# Side-chain requirements for a nanobody against a PRELI/MSF1 domain

The site on this PRELI/MSF1 domain-containing protein from Blastocladiales mixes aliphatic and aromatic side chains with arginines and exposed loop backbone. A binder must cover the nonpolar surface without leaving polar groups buried and unpaired. All structures and binding effects described here are computed, not measured.

Target sequence: MKVFRHSTEFDAPWSDVTFAIFNKYPNPFAKHVLQSDVLARSVHGTTLTTTRVHRKSGSVPAWAANLVKVNPVVLILEDSSVDCAARRMVTRTRNLDHRRMLYVEEVQEITPHPTNPNATVVTTTAHISSDLGWGLTGRLERFGVSRFADNLQRSRMGMLHVLASVREKVKAAKGSATGAAVPAPSAP

Starting nanobody: QVQLQESGGGLVQAGGSLRLSCAASGTNFSINIAGWYRQAPGKEREFVAAILPDGSTKYADSVKGRFTISRDNAKNTVYLQMNSLKPEDTAVYYCAVLEYSALDGDGTDYWGQGTQVTVSS

Predicted complex (target, then binder):
């Protein structure tokens, strides 16, 4: 098992970042994510708990399709909690398919920046493991860490795109709202 | 950058043997699928052989029993031993590698420039 840790910031308030996470798909940096469905959602006190499934479709060149013997669709399960009082969101994400070859469990914690109310900190911890044996486990896990890191950067580009869209919607609403309180970003 | 370099092609008499090599760089070769394709003039590129990370192999029917694919992970090299060569084996032989990710289901293929094999009667 390998562990990956990374911390990053978004130049946006916590409420905007949490909203963008729930509205992340579709976006041009995640074209392989075909569908996202809410399986369960509940509210307890100030905490919203959500379970989503994401359906991803990969692309394998035709010459290799018969060799790889895989369903190109990969299901990703996401559990999240959003505590509006504590202003803390936690997501736990894991693949449901191909787990013997490579299993990834990602935990993200999303909190306001400690000194800048217009910034948000995202801390990512991922556990990457393989159960193939034959001395390939370590090599697959190292490849998995590298691939996860690349995917995390692409995911950030998707988040920046979504946050820019949220900002444009707020500007449009604000342009008509001299004294109006109508355009409020939705709470998570 | 992933780079593939084929070598070992040439001219050989029918019934002879050649060994092709493909050296890979810029990828974790041991976890990749590696294979050989060939293209004769005026024909489509066709599958010859592949070797999977677990060491299992696959062959086109036209080469079974005559060709053997193998790899040396320490040298990042895949080989094609070609025995009992026939004139119809004449083609440009291409090395291919697939980098497959179970995380996202994507496979990226890489191809060499090719090496000419000519079998005279």
């Amino acid at each position: 098992m390998k562990v990956f840790r990374h911390s990053t910031e978004f130049d946006a308030p916590w409420s905007d970042v949490t909203f963008a996470i729930f509205n992340k798909y579709p976006n041009p940096f995640a074209k392989h994510v075909l569908q996202s469905d809410v399986l369960a959602r509940s509210v307890h006190g100030t905490t919203l708990t959500t379970t989503r499934v994401h359906r991803k479709s990969g692309s394998v060149p035709a010459w290799a399709a018969n060799l790889v013997k895989v369903n190109p669709v990969v299901l990703i399960l996401e559990d999240s909690s959003v505590d509006c009082a504590a202003r803390r969101m936690v997501t736990r994400t894991r693949n449901l398919d191909h787990r013997r070859m490579l299993y990834v469990e990602e935990v993200q914690e999303i909190t306001p920046h400690p000194t800048n109310p217009n910034a948000t900190v995202v801390t990512t911890t991922a556990h990457i493991s393989s159960d193939l044996g034959w001395g390939l486990t370590g090599r697959l896990e190292r490849f998995g860490v590298s691939r996860f890191a690349d995917n995390l950067q692409r995911s950030r580009m998707g988040m920046l795109h979504v946050l820019a869209s949220v900002r444009e919607k707020v500007k449009a609403a604000k342009g008509s709202a001299t004294g109006a309180a109508v355009p409020a970003p939705s709470a998570p | 950058q992933v780079q593939l370099q084929e070598s070992g092609g040439g001219l050989v008499q029918a019934g002879g043997s050649l060994r092709l090599s493909c050296a890979a760089s810029g990828t974790n070769f041991s976890i990749n699928i590696a294979g050989w394709y060939r293209q004769a003039p005026g024909k489509e590129r066709e599958f010859v052989a592949a070797i999977l990370p677990d060491g299992s192999t696959k062959y086109a029917d036209s080469v079974k029993g005559r060709f053997t694919i193998s790899r040396d992970n320490a040298k990042n090299t895949v080989y094609l031993q070609m025995n009992s060569l026939k004139p119809e084996d004449t083609a440009v032989y291409y090395c291919a590698v697939l980098e497959y990710s179970a995380l996202d289901g994507d496979g990226t293929d890489y191809w060499g420039q090719g090496t000419q094999v000519t079998v005279s009667s």

Residues are numbered sequentially along each chain, not by an antibody scheme. Each step alters the binder and is compared with the parent sequence, the best design up to that point.

## The Leu67 patch and the CDR3 contact surface

Changing isoleucine 33 to arginine in CDR1 likely makes a much looser binder than the parent sequence. Ile33 rests against target Leu67, whereas the variant has no reliable bound model. A charged group is presumably a poor partner for this nonpolar patch.

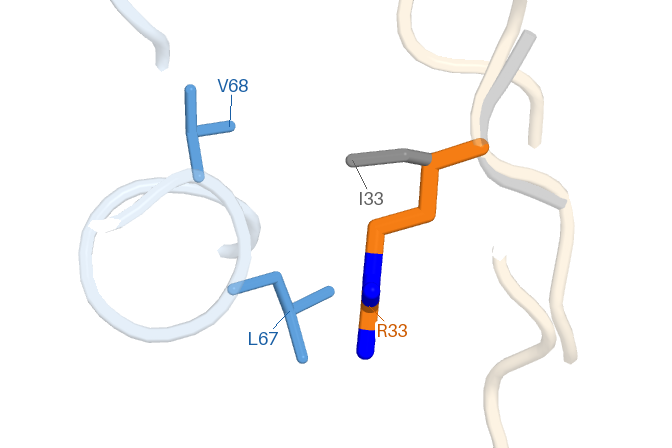
Isoleucine 33 to arginine near target Leu67 and Val68, with the variant laid onto the earlier pose (old side chain gray, new orange, target blue). These views use one predicted model apiece and draw its polar contacts as dashes; the text goes by what most predictions agree on, which may be fewer bonds.

Together, leucine 103 to phenylalanine and glycine 107 to tryptophan push predicted binding sharply downward. In CDR3, Leu103 sits among target Leu102, Val104, Arg147 and Phe148, and Gly107 forms a backbone hydrogen bond with target Ser59. The variant cannot be placed with confidence, and neither substitution can be blamed individually.

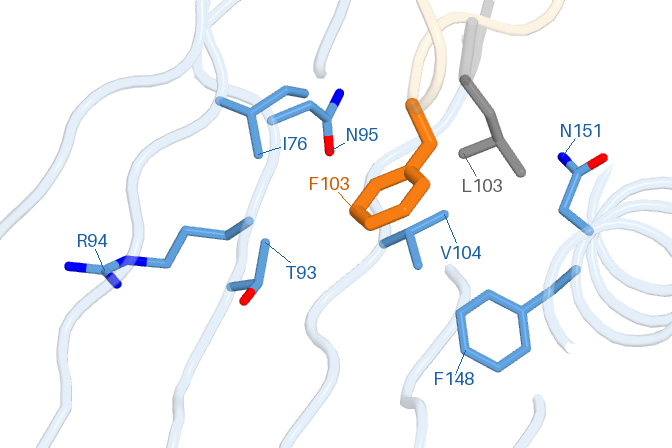
Leucine 103 to phenylalanine, with target Ile76, Asn95, Val104 and Phe148.

With serine 101 to arginine, modelled binding deteriorates severely. Ser101 lies against target Phe143 and Arg147, and the variant has no dependable pose. A long cation beside Arg147 may cause both crowding and repulsion.

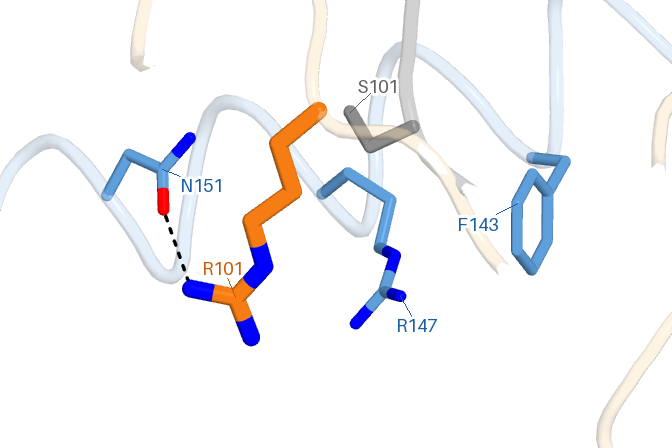
Serine 101 to arginine, with target Phe143, Arg147 and Asn151.

Relative to the parent sequence, tyrosine 100 to isoleucine probably binds far worse. Tyr100 spans target Val60, Val68, Val70 and Met101, while isoleucine meets only Pro72. Binder Phe47 gains contact with target Leu67, but CDR1 loses target Arg139. The branched side chain apparently cannot replace the ring's broad surface.

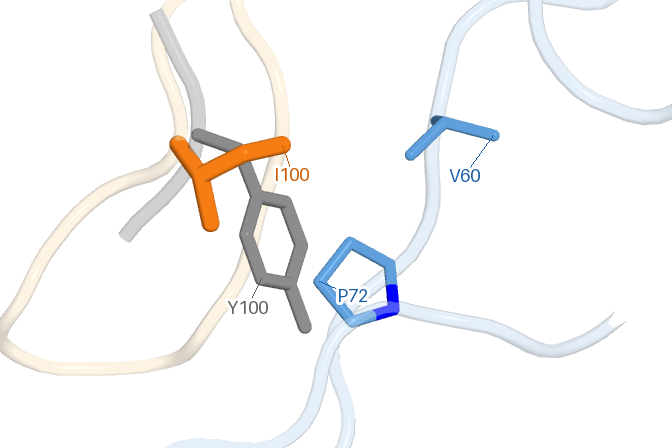
Tyrosine 100 to isoleucine near target Val60 and Pro72, with the old binder laid onto the new pose.

When valine 97 changes to tryptophan, predicted binding goes down. Either residue only grazes target Trp63, so the added bulk gains little. Again binder Phe47 reaches target Leu67 while CDR1 releases target Arg139, suggesting an indirect effect on how the binder sits.

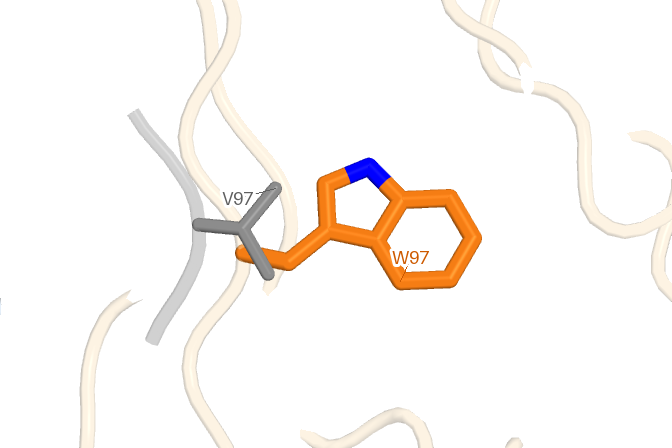
Valine 97 to tryptophan, with no target residue close enough to draw.

Changing leucine 103 to arginine likely loosens binding. Arginine keeps target Val104 and reaches Asn95, but gives up Leu102, Arg147 and Phe148. A new salt bridge from binder Asp104 to target Lys56 does not compensate, probably because this pocket prefers a nonpolar occupant.

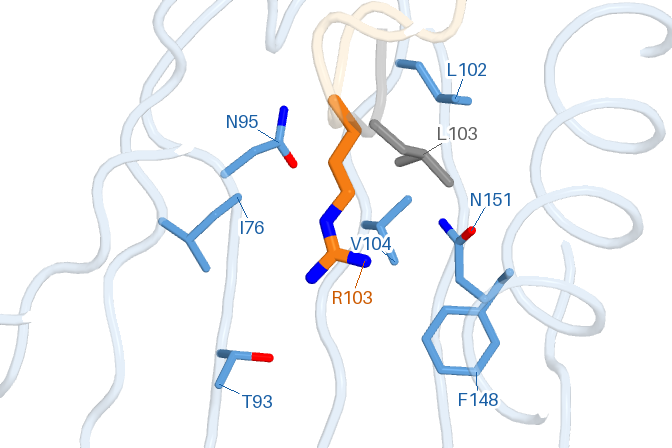
Leucine 103 to arginine, with target Asn95, Leu102, Val104 and Phe148.

## CDR1 and the target loop around Trp63

Asparagine 28 to tyrosine, combined with aspartate 109 to methionine, drives computed binding steeply downward. Asn28 in CDR1 has no stable contact, while Asp109 in CDR3 lies against target Pro61 and Trp63 and hydrogen bonds to the latter. No trustworthy complex emerges. Methionine cannot sustain that hydrogen bond, but the tyrosine may also contribute.

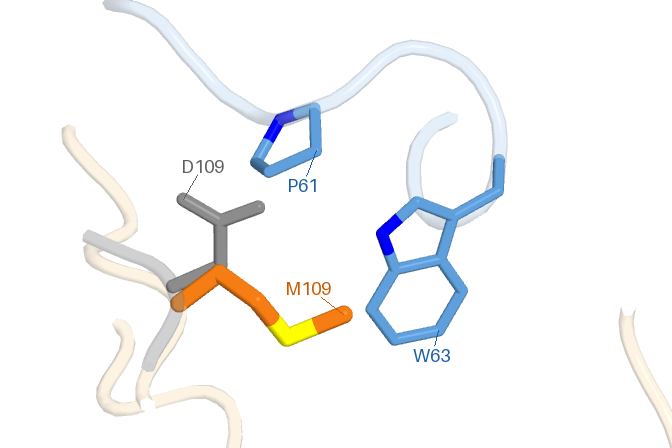
Aspartate 109 to methionine, with target Pro61 and Trp63.

With asparagine 28 to isoleucine and glycine 107 to tryptophan, predicted binding improves, and the pair becomes the parent sequence. The pose shifts, and the previously unengaged position 28 now meets Arg139, Leu140 and Phe143 on a target helix. In place of glycine's backbone bond, Trp107 covers target Gly58, Ser59, Val60 and Val68 and hydrogen bonds to Asn71. Binder Gly26 and Glu99 form a hydrogen bond and a salt bridge, respectively, with target Arg147, although Ser30 and Ile31 leave target Arg139. Both substitutions plausibly bury more surface, but their shares are not separable.

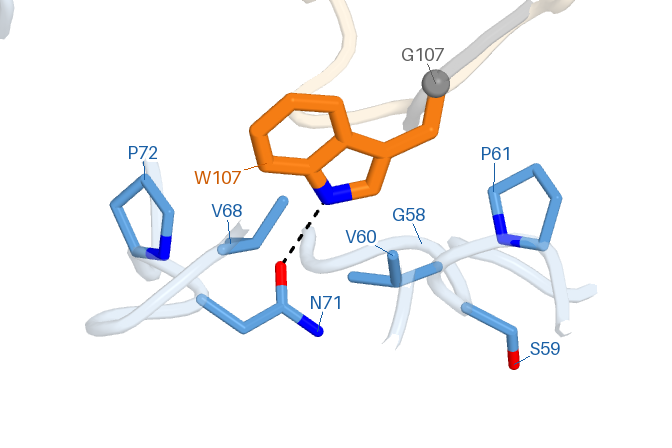
Glycine 107 to tryptophan near target Ser59, Val60, Val68 and Asn71, with the old binder laid onto the new pose.

## CDR2 and the surface around Pro72

Relative to this parent sequence, leucine 52 to isoleucine in CDR2 probably binds much worse. Leu52 brushes target Leu67, and isoleucine has no lasting contact. So small a contact change does not explain so large an effect.

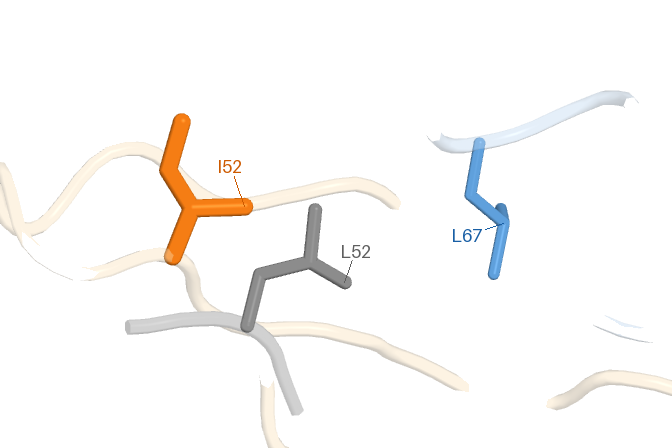
Leucine 52 to isoleucine, with target Leu67.

When tyrosine 100 becomes phenylalanine, predicted binding goes up, and the substitution is carried forward. In the shifted pose, Tyr100 contacts target Pro72 and Val74. Phenylalanine keeps both and adds His98, while binder Trp107 also reaches target Pro72. Removing the hydroxyl may let the ring settle closer without burying a polar group.

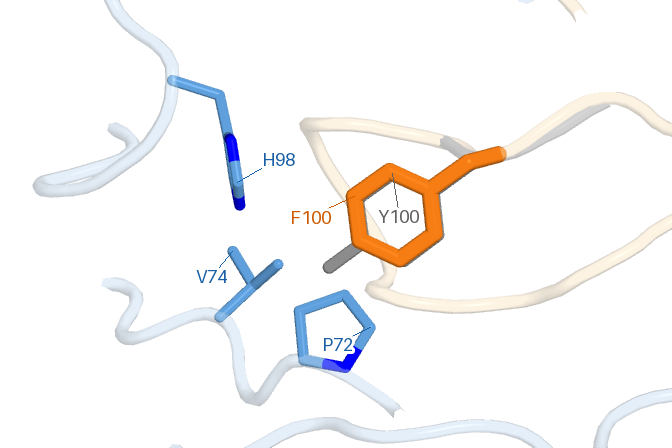
Tyrosine 100 to phenylalanine, with target Pro72, Val74 and His98.

Returning isoleucine 28 to asparagine while changing tryptophan 107 to phenylalanine likely makes a far looser binder. Asn28 only skims target Arg139, abandoning Leu140 and Phe143. Phe107 still meets target Val60 and Val68, but loses Pro72 and lacks the indole NH to bond with Asn71. Either loss could drive the decline.

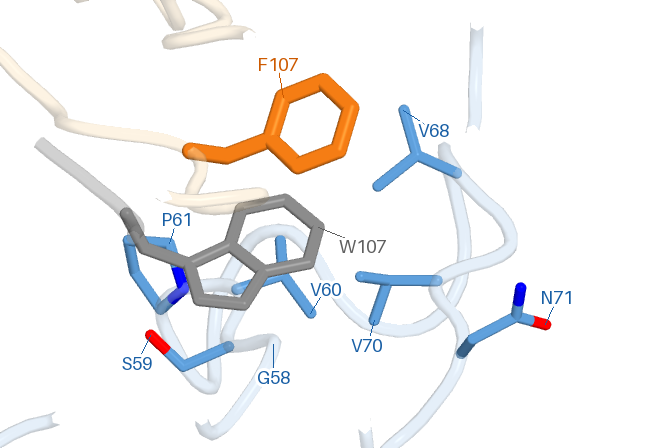
Tryptophan 107 to phenylalanine, with target Ser59, Val60, Val68 and Asn71.

## The helix face at Phe143 and Arg147

Threonine 27 to tryptophan in CDR1 pushes modelled binding strongly downward. Thr27 lightly contacts target Phe143 and Arg147, whereas tryptophan merely grazes Arg139. Binder Gly26 loses its hydrogen bond to target Arg147, and Ile28 and Ile31 lose target Phe143. The large ring seems to dislodge its neighbours.

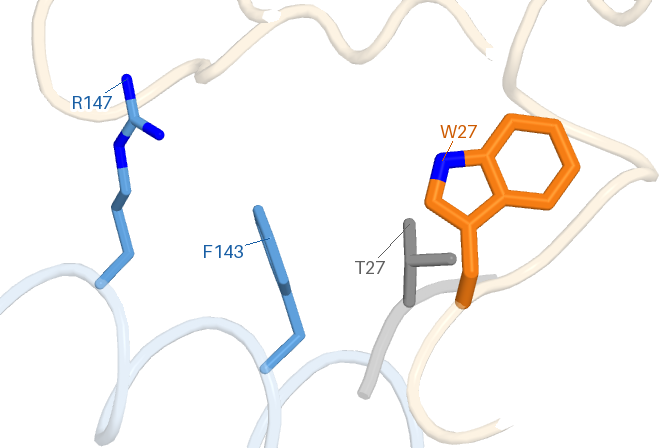
Threonine 27 to tryptophan, with target Phe143 and Arg147.

With threonine 27 to tyrosine and serine 101 to valine, predicted binding deteriorates greatly. Tyr27 makes fuller contact with target Phe143, and position 101 remains marginal, trading target Val74 for Arg147. However, binder Gly26 again loses target Arg147, and Phe100 leaves target Pro72. This fits poor tolerance of bulk at position 27, although valine's role is unresolved.

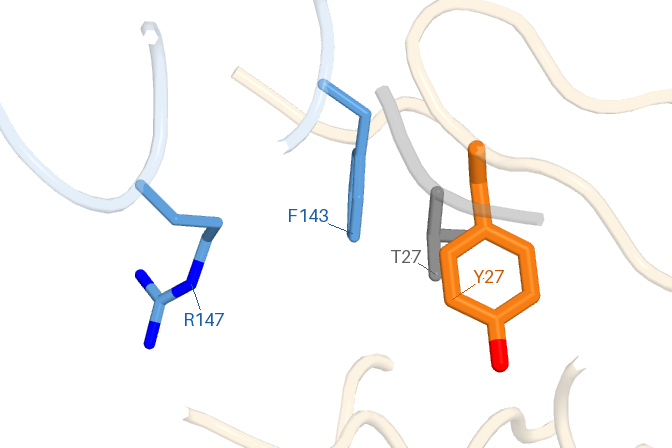
Threonine 27 to tyrosine, with target Phe143 and Arg147.

## CDR3 against the target strands

Relative to the parent sequence, phenylalanine 100 to valine probably binds far worse. The ring's contacts with target Pro72, Val74 and His98 shrink to a glancing touch on Pro72, and binder Ile33 loses target Leu67. As with isoleucine, hydrophobicity seems insufficient without aromatic reach.

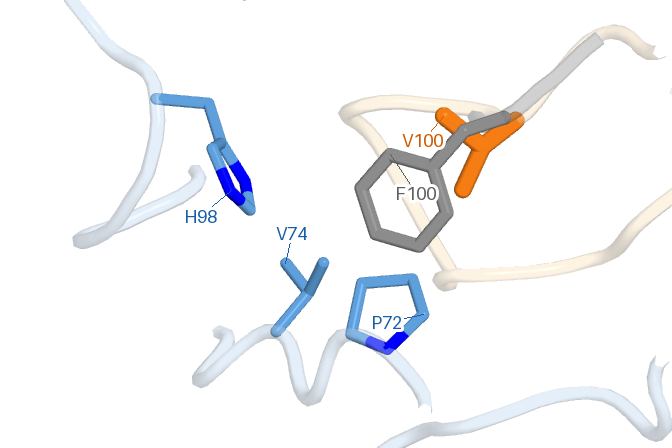
Phenylalanine 100 to valine, with target Pro72, Val74 and His98.

When glycine 105 changes to leucine, predicted binding falls steeply. Glycine forms a backbone hydrogen bond with target Gly58, while leucine instead contacts target Ile76, Asn95 and Val104. The pose shifts, separating binder Ile28 from target Arg139 and Leu140, and binder Phe47 from target Leu67. The local gain apparently costs more elsewhere.

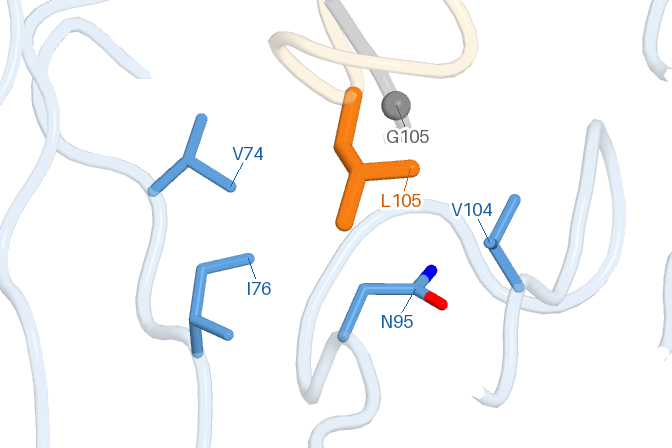
Glycine 105 to leucine near target Ile76, Asn95 and Val104, with the old binder laid onto the new pose.

Changing leucine 103 to phenylalanine likely makes a tighter binder, and it is retained. Leu103 now contacts target Val104 and Phe148, and the ring adds Asn95, Leu102, Arg147 and Asn151, suggesting a better-filled pocket. Binder Asp104 swaps a hydrogen bond with target Asn151 for one with His32. Phe103 and Trp107 fared badly together in the starting sequence, so their value appears to depend on Ile28, Phe100 or both.

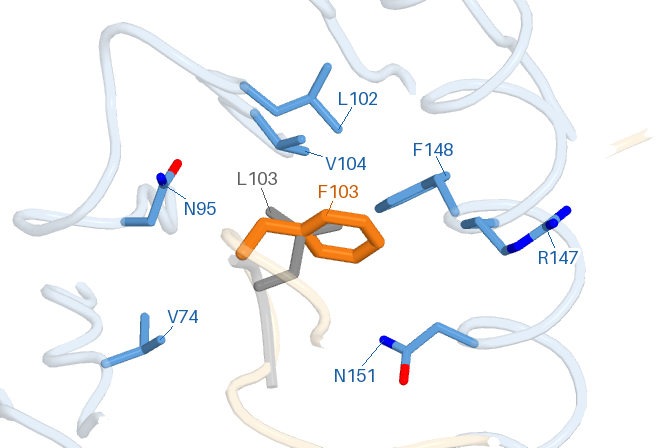
Leucine 103 to phenylalanine, with target Asn95, Leu102, Val104, Arg147, Phe148 and Asn151.

## The resulting interface

The best design carries Ile28, Phe100, Phe103 and Trp107. Its modelled interface is confident, and it is predicted to bind far better than the starting nanobody.

Final sequence: QVQLQESGGGLVQAGGSLRLSCAASGTIFSINIAGWYRQAPGKEREFVAAILPDGSTKYADSVKGRFTISRDNAKNTVYLQMNSLKPEDTAVYYCAVLEFSAFDGDWTDYWGQGTQVTVSS

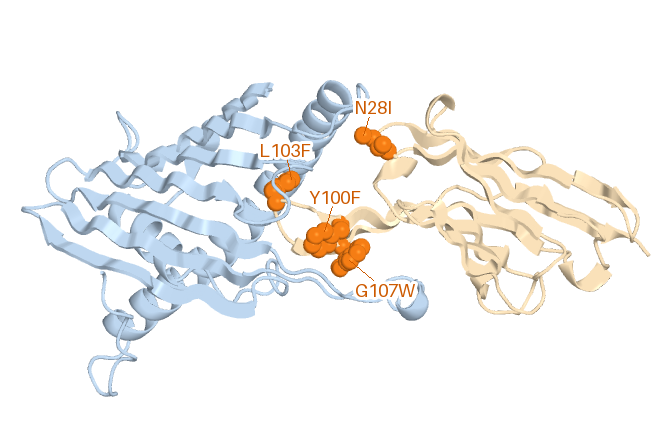
The final complex, with the target pale blue, the binder pale orange and side chains that differ from the start as orange spheres.

The predictions favor an aromatic CDR3: phenylalanine at 100 against target Pro72, Val74 and His98, and phenylalanine at 103 between target Val104 and Phe148. They also favor, as a pair, tryptophan at 107 over the target's Gly58 loop and isoleucine at 28 on its Leu140 and Phe143.

Unchanged binder residues complete the modelled interface. Ile33 and Phe47 cover target Leu67, while Tyr37, Leu98, Asp109 and Trp111 surround target Trp63. Acidic Glu99, Asp104 and Asp106 pair with the target's basic Arg147, Lys56 and Arg154.

The predictions disfavor arginine at binder positions 33, 101 and 103, branched aliphatic residues at 100, large rings at 27 and 97, and even isoleucine for Leu52. They favor keeping Gly105 and adding bulk only where it fills space without displacing existing contacts.